Client: The target is a nuclear transport factor 2 family protein from Emcibacter.

Target sequence: MTIMTDKNLTETLVALEHRLLEAGATACAATFAELLHDDFVEIGKSGRRFVKSDFPEALSGPAPAVSLSDPELRPVTDTLALLLYTTTVTGRDGHIASQARRSSLWQLTDGRWQMIFHQGTPAGIT

Starting nanobody sequence: EVKLVESGGGLVQPGGSLRLSCAASGSSVIFSLMGWYRQTPGKQRDLVADIKSSGSTNYGDSVKGRFTISRDNTKNTVYLQMNSLKPEDTAVYYCYGERMLSTFYWGQGTQVTVSS

Consultant: Every structure and binding effect discussed here is computed, and none is measured.

Client: What happens with the binder substitutions K52→P in CDR2 and R99→S in CDR3?

Consultant: This variant ranks far lower than the starting design, which remains our reference. Binder K52 lies against target R48, F50 and D54, forms a salt bridge with D54 and hydrogen-bonds to the R49 backbone. Proline keeps only the R48 contact. Since binder R99 hardly meets the target, the loss at 52 is the likelier cause.

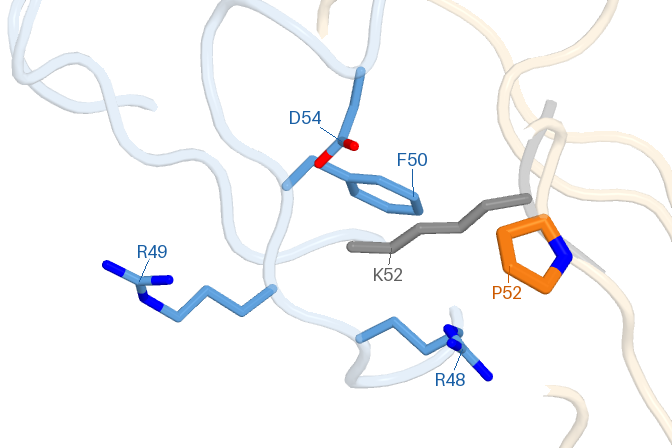
K52→P beside target R48, R49, F50 and D54, with the old side chain gray, the new one orange and target residues blue. The close-ups each come from a single predicted structure, whose polar contacts are dashed; the text counts only contacts that most of the models share.

Client: How about S53→M in CDR2 with M100→F in CDR3?

Consultant: Predicted binding is about the same. Binder M100 sits among hydrophobic target residues F32, L36, F40 and F55, and phenylalanine keeps them all while adding L20. Binder M53, however, loses serine's hydrogen bond to the target D54 backbone. Gains and losses may cancel, and neither substitution is kept.

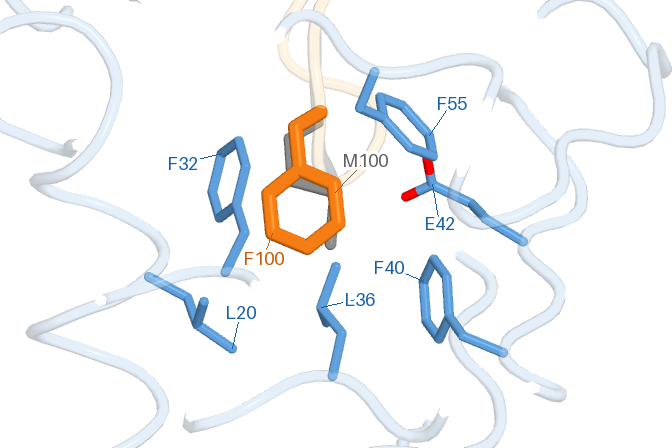
M100→F among target L20, F32, L36, F40 and F55.

Client: And D50→A in CDR2 with L101→I in CDR3?

Consultant: That is a much poorer predicted binder, with no reliable pose to inspect. In the reference, binder D50 forms a salt bridge with target R48, which alanine cannot make. Binder L101 nestles against target L20, L21, M115 and H118, where isoleucine's earlier branching might fit badly. Either change could be responsible.

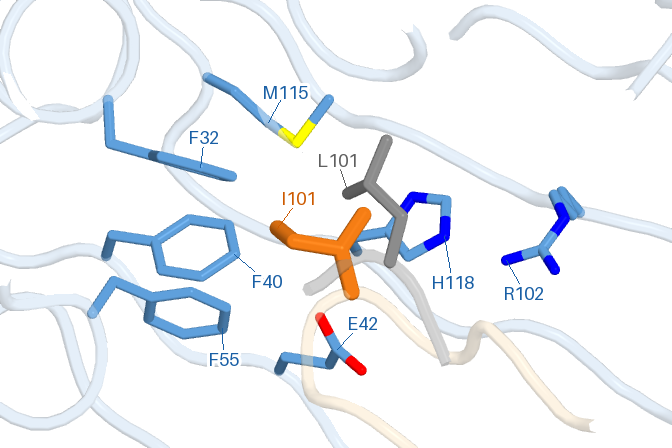
L101→I with target F32, F40, M115 and H118.

Client: What do D50→E and S56→R, both in CDR2, do?

Consultant: The modelled interaction gets far weaker, and the binder's placement is uncertain. Both original residues engage target R48, through a salt bridge and a hydrogen bond respectively. Glutamate keeps the charge but moves it outward, while arginine brings a positive charge near R48. Both are plausible ways to disturb that pairing.

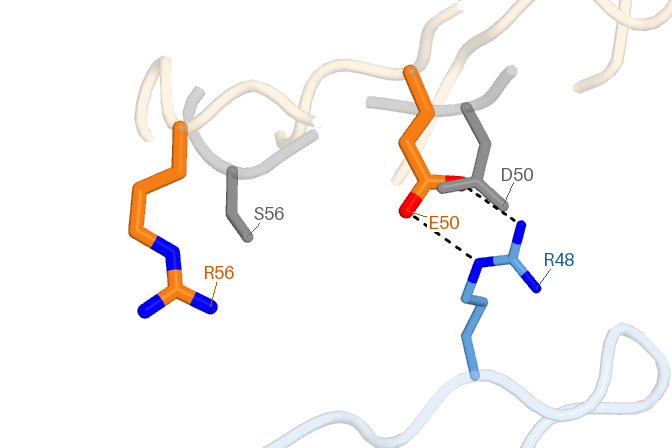
D50→E and S56→R around target R48.

Client: What about S56→Q with Y96→N in CDR3?

Consultant: The predicted effect is neutral, so the reference stands. Glutamine preserves the hydrogen bond to target R48, suggesting that a longer, uncharged polar group fits here. Binder Y96 only grazes target S46, so little seems to be lost when asparagine makes no lasting contact.

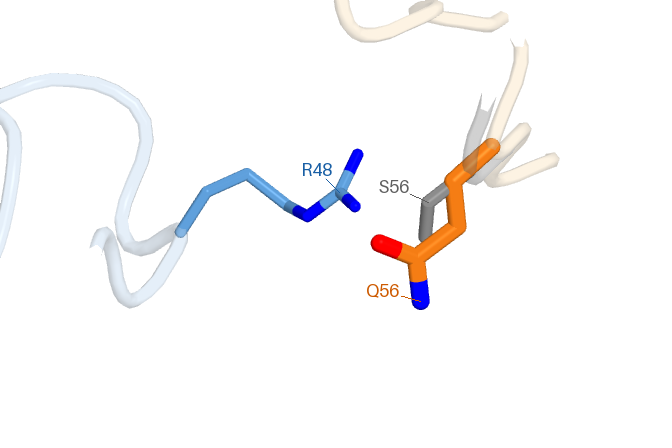
S56→Q next to target R48.

Client: Suppose S32→F in CDR1 comes with K52→R.

Consultant: The variant is expected to be a much weaker binder. The new phenylalanine retains target F50 and F55 and adds P56. Arginine keeps the salt bridge to target D54 but no longer rests against R48, and binder S28 loses contacts with target L59 and S60. The extra bulk may displace the loops, though the blame cannot be divided.

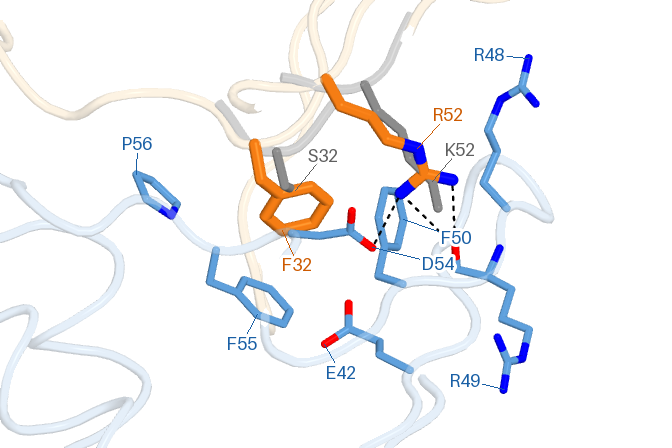
K52→R and S32→F with target R48, F50, D54, F55 and P56.

Client: How does K52→F fare alongside E98→L in CDR3?

Consultant: It ranks far lower, and no trustworthy pose emerges. In the reference, binder E98 hydrogen-bonds to target S46 and the backbone of K45, both in a loop. A leucine side chain can do neither, and phenylalanine cannot reproduce lysine's polar bonds. Those losses or a poor steric fit might explain the result.

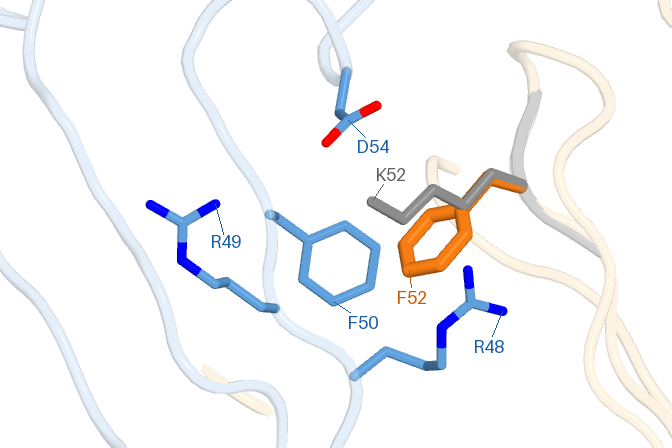
K52→F laid onto the reference pose, with target R48, R49, F50 and D54.

Client: And D50→S together with R99→V?

Consultant: The predicted effect is strongly negative, again without a dependable pose. Serine cannot supply the charge that pairs with target R48, whereas binder R99 only brushes target P64. Each replacement of binder D50 has now accompanied a large drop, which points to a need for aspartate, although none isolates it.

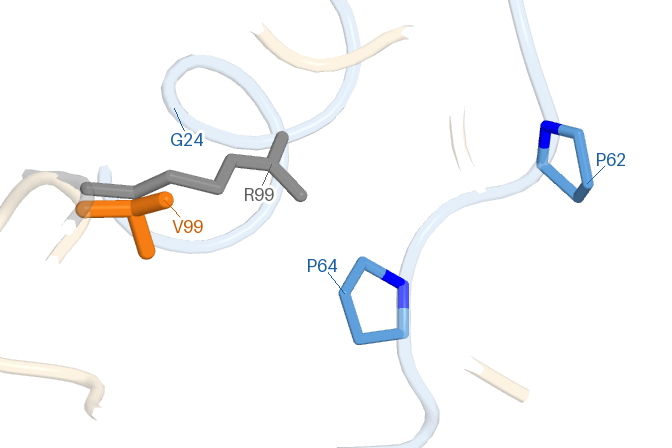
R99→V near target G24, P62 and P64.

Client: What comes of V29→R in CDR1 with M100→L?

Consultant: The ranking hardly moves, and neither is adopted. Leucine keeps methionine's hydrophobic partners and adds target L20, as phenylalanine does, so this patch appears to accept several shapes. Binder R29 reaches target G24, while binder S102 loses a backbone hydrogen bond to target K45.

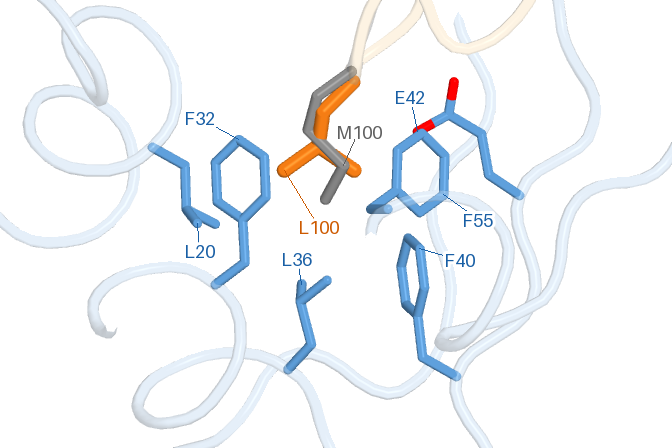
M100→L among target L20, F32, L36, F40 and F55.

Client: What if M100→Y is paired with T57→R in CDR2?

Consultant: The modelled interaction is about as strong as before. Tyrosine hydrogen-bonds to the target L20 backbone and contacts L20, F32, F55 and L59, giving up L36 and F40. That looks like an even trade. Binder position 57 stays at the fringe of target R48 with either side chain, and the reference is unchanged.

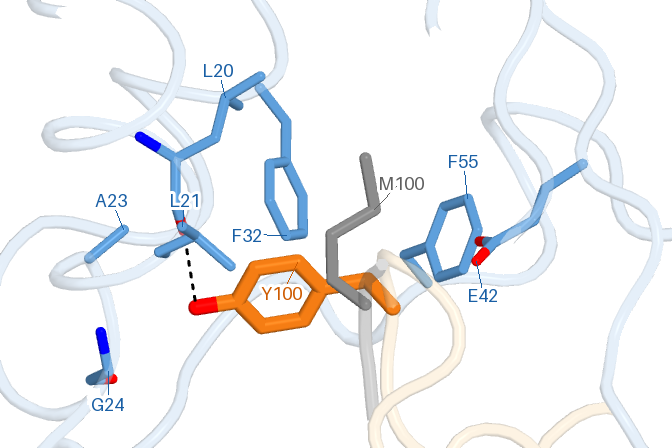
M100→Y with target L20, L21, F32 and F55.

Client: How about S27→G in CDR1 with K52→R?

Consultant: This is a poorer predicted binder. Position 27 has little target contact either way. Arginine keeps the polar bonds to target R49 and D54 but loses lysine's close fit against R48, F50 and D54, and binder S56 loses its hydrogen bond to R48. Both arginine variants suggest that positive charge at 52 is not enough.

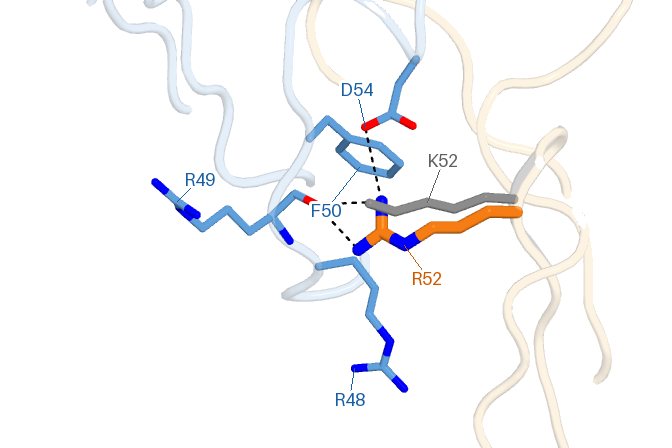
K52→R beside target R48, R49, F50 and D54.

Client: And S27→N with E98→N?

Consultant: The variant ranks lower. Binder N27 remains peripheral, but N98 gives up glutamate's hydrogen bonds to target K45 and S46 and its snug contact with G44 and F50. Asparagine is shorter and uncharged, so it probably cannot reach and hold this loop. New contacts from binder S102 to target G44 and K45 apparently do not compensate.

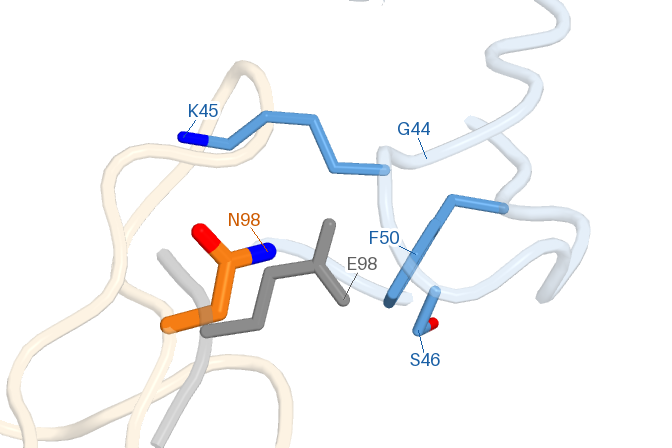
E98→N with target G44, K45, S46 and F50.

Client: What about V29→F in CDR1 and T103→D in CDR3?

Consultant: The modelled interaction gets stronger, and this variant becomes the reference, carrying both substitutions forward. Phenylalanine settles against target L59, a hydrophobic partner that valine scarcely reaches. Aspartate gains a hydrogen bond to target S98, where threonine only skims target R102. Binder Y96 also engages target S46, although binder E1 loses its salt bridge to target R92. Either substitution, or both, could supply the gain.

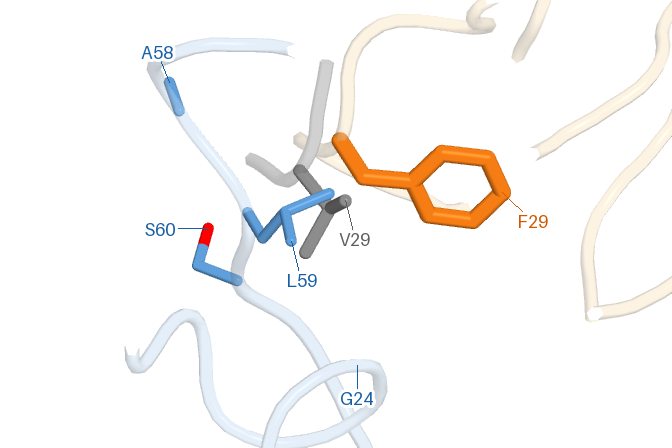
V29→F near target G24, A58, L59 and S60.

Client: From there, what do S28→G in CDR1 and K52→L do?

Consultant: They leave predicted binding essentially unchanged and are not kept. Glycine loses serine's hydrogen bond to the target S60 backbone. Leucine drops lysine's polar bonds but still lies against target R48, F50 and D54, and it removes a positive charge near R48. Fitting against these residues together may therefore matter more than the salt bridge.

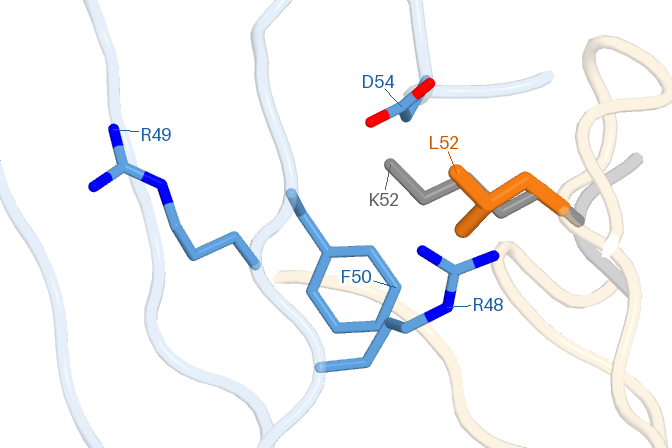
K52→L beside target R48, R49, F50 and D54.

Client: And S28→N with K52→Y, at the same positions?

Consultant: Here the predicted effect is negative. Binder N28 makes new backbone contacts, hydrogen-bonding to target A25 and L59. Tyrosine keeps target R49, F50 and D54 but loses R48, and binder S102 loses its backbone hydrogen bond to target K45. As with arginine, an incomplete fit at 52 is a possible cause.

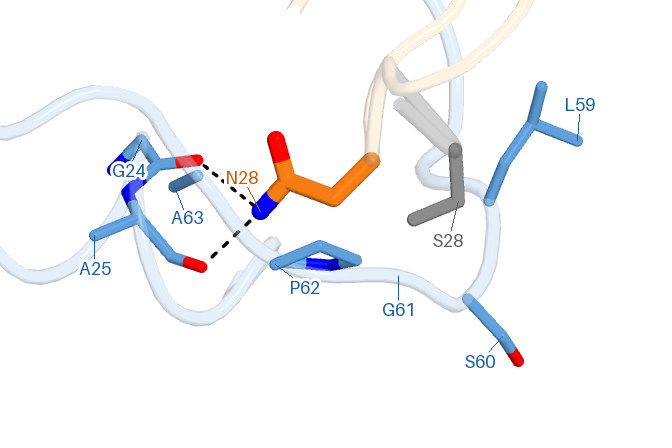
S28→N with the old binder laid onto the new pose, near target A25, L59, S60, G61 and P62.

Client: What happens with Y96→L and F104→L, both in CDR3?

Consultant: The result is a better predicted binder, so both join the reference. Binder L96 has no persistent target contact, giving up tyrosine's hold on S46. Binder L104 lies against target K45 and S46, whereas phenylalanine meets K45 and P122. Meanwhile, binder D103 gains salt bridges to target K45 and R102. The smaller side chains may let CDR3 settle closer to these positive charges, but neither can be credited alone.

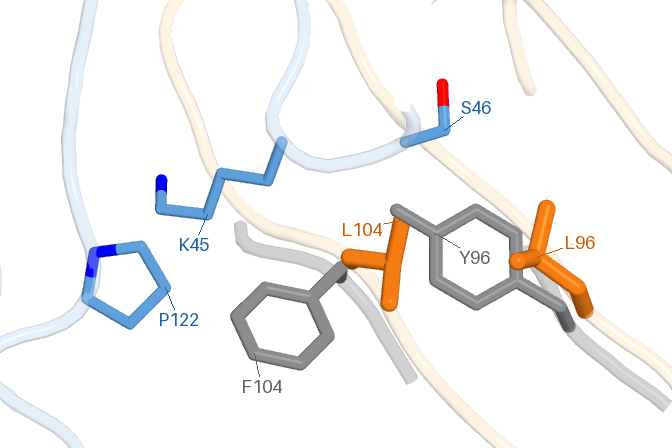
F104→L and Y96→L with target K45, S46 and P122.

Client: How do L101→E and S102→E in CDR3 compare with that reference?

Consultant: Expect a far weaker binder. In the reference, binder L101 sits among target F32, L36, F40, M115 and H118. Glutamate loses most of that largely hydrophobic environment and approaches the like charge of target E17. Binder E102 keeps a backbone bond to target K45 but not R102, and binder D103 also loses its R102 salt bridge. Charge at 101 seems ill suited, though both substitutions may contribute.

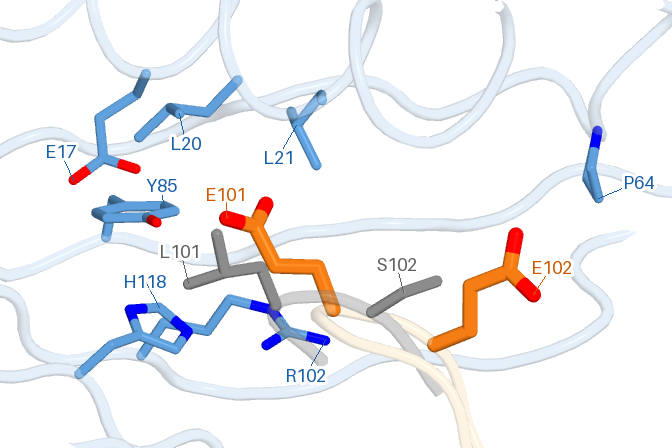
L101→E and S102→E with target E17, L21, R102 and H118.

Client: What about F31→L in CDR1 with D103→E?

Consultant: It ranks about level with the reference, which stays. Binder position 31 makes only glancing contact with target P56 in either form. Glutamate at 103 keeps the salt bridge to target R102 and exchanges the one to K45 for contact with V89 and a hydrogen bond to S98. Either acid appears acceptable.

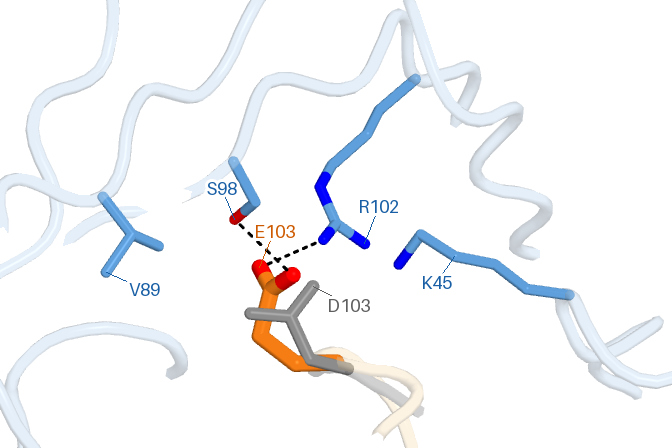
D103→E among target K45, V89, S98 and R102.

Client: Which design comes out best overall?

Consultant: The one carrying V29→F, Y96→L, T103→D and F104→L. It ranks far higher than the start, and its interface is predicted with confidence.

Final sequence: EVKLVESGGGLVQPGGSLRLSCAASGSSFIFSLMGWYRQTPGKQRDLVADIKSSGSTNYGDSVKGRFTISRDNTKNTVYLQMNSLKPEDTAVYYCLGERMLSDLYWGQGTQVTVSS

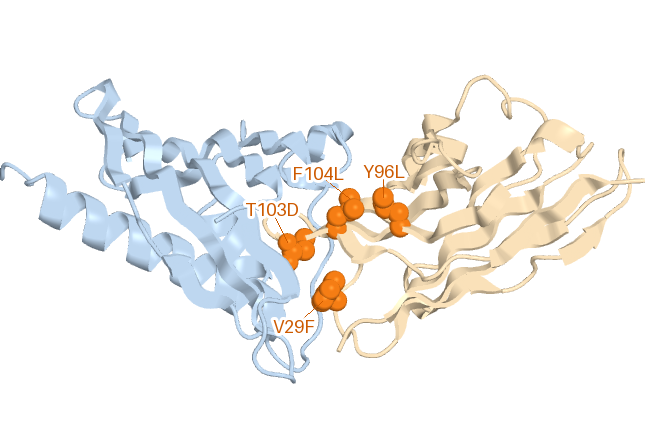
The whole final complex, with the target pale blue, the binder pale orange and the side chains that differ from the start as orange spheres.

Client: So what does this target want from a binder?

Consultant: The predictions favor acidic residues at its polar sites and hydrophobic ones at its nonpolar patch, although paired substitutions make each assignment an inference. Binder D50 pairs with target R48, binder E98 holds the loop at target K45 and S46, and either acid at binder 103 reaches target R102.

Binder positions 100 and 101 cover the patch around target F32, L36, F40 and F55. Methionine, leucine, phenylalanine and tyrosine all appear workable at 100, while 101 is best left as leucine. At binder 52, lysine or leucine fits against target R48, F50 and D54 together. The predictions also favor binder F29 alongside D103, and leucines at 96 and 104 as a pair.

They argue against replacing binder D50, even with glutamate, against asparagine or leucine at 98, and against proline, arginine or aromatic rings at 52. Isoleucine at 101 is suspect, and so are glutamates at 101 and 102, where added charge meets the target's hydrophobic surface.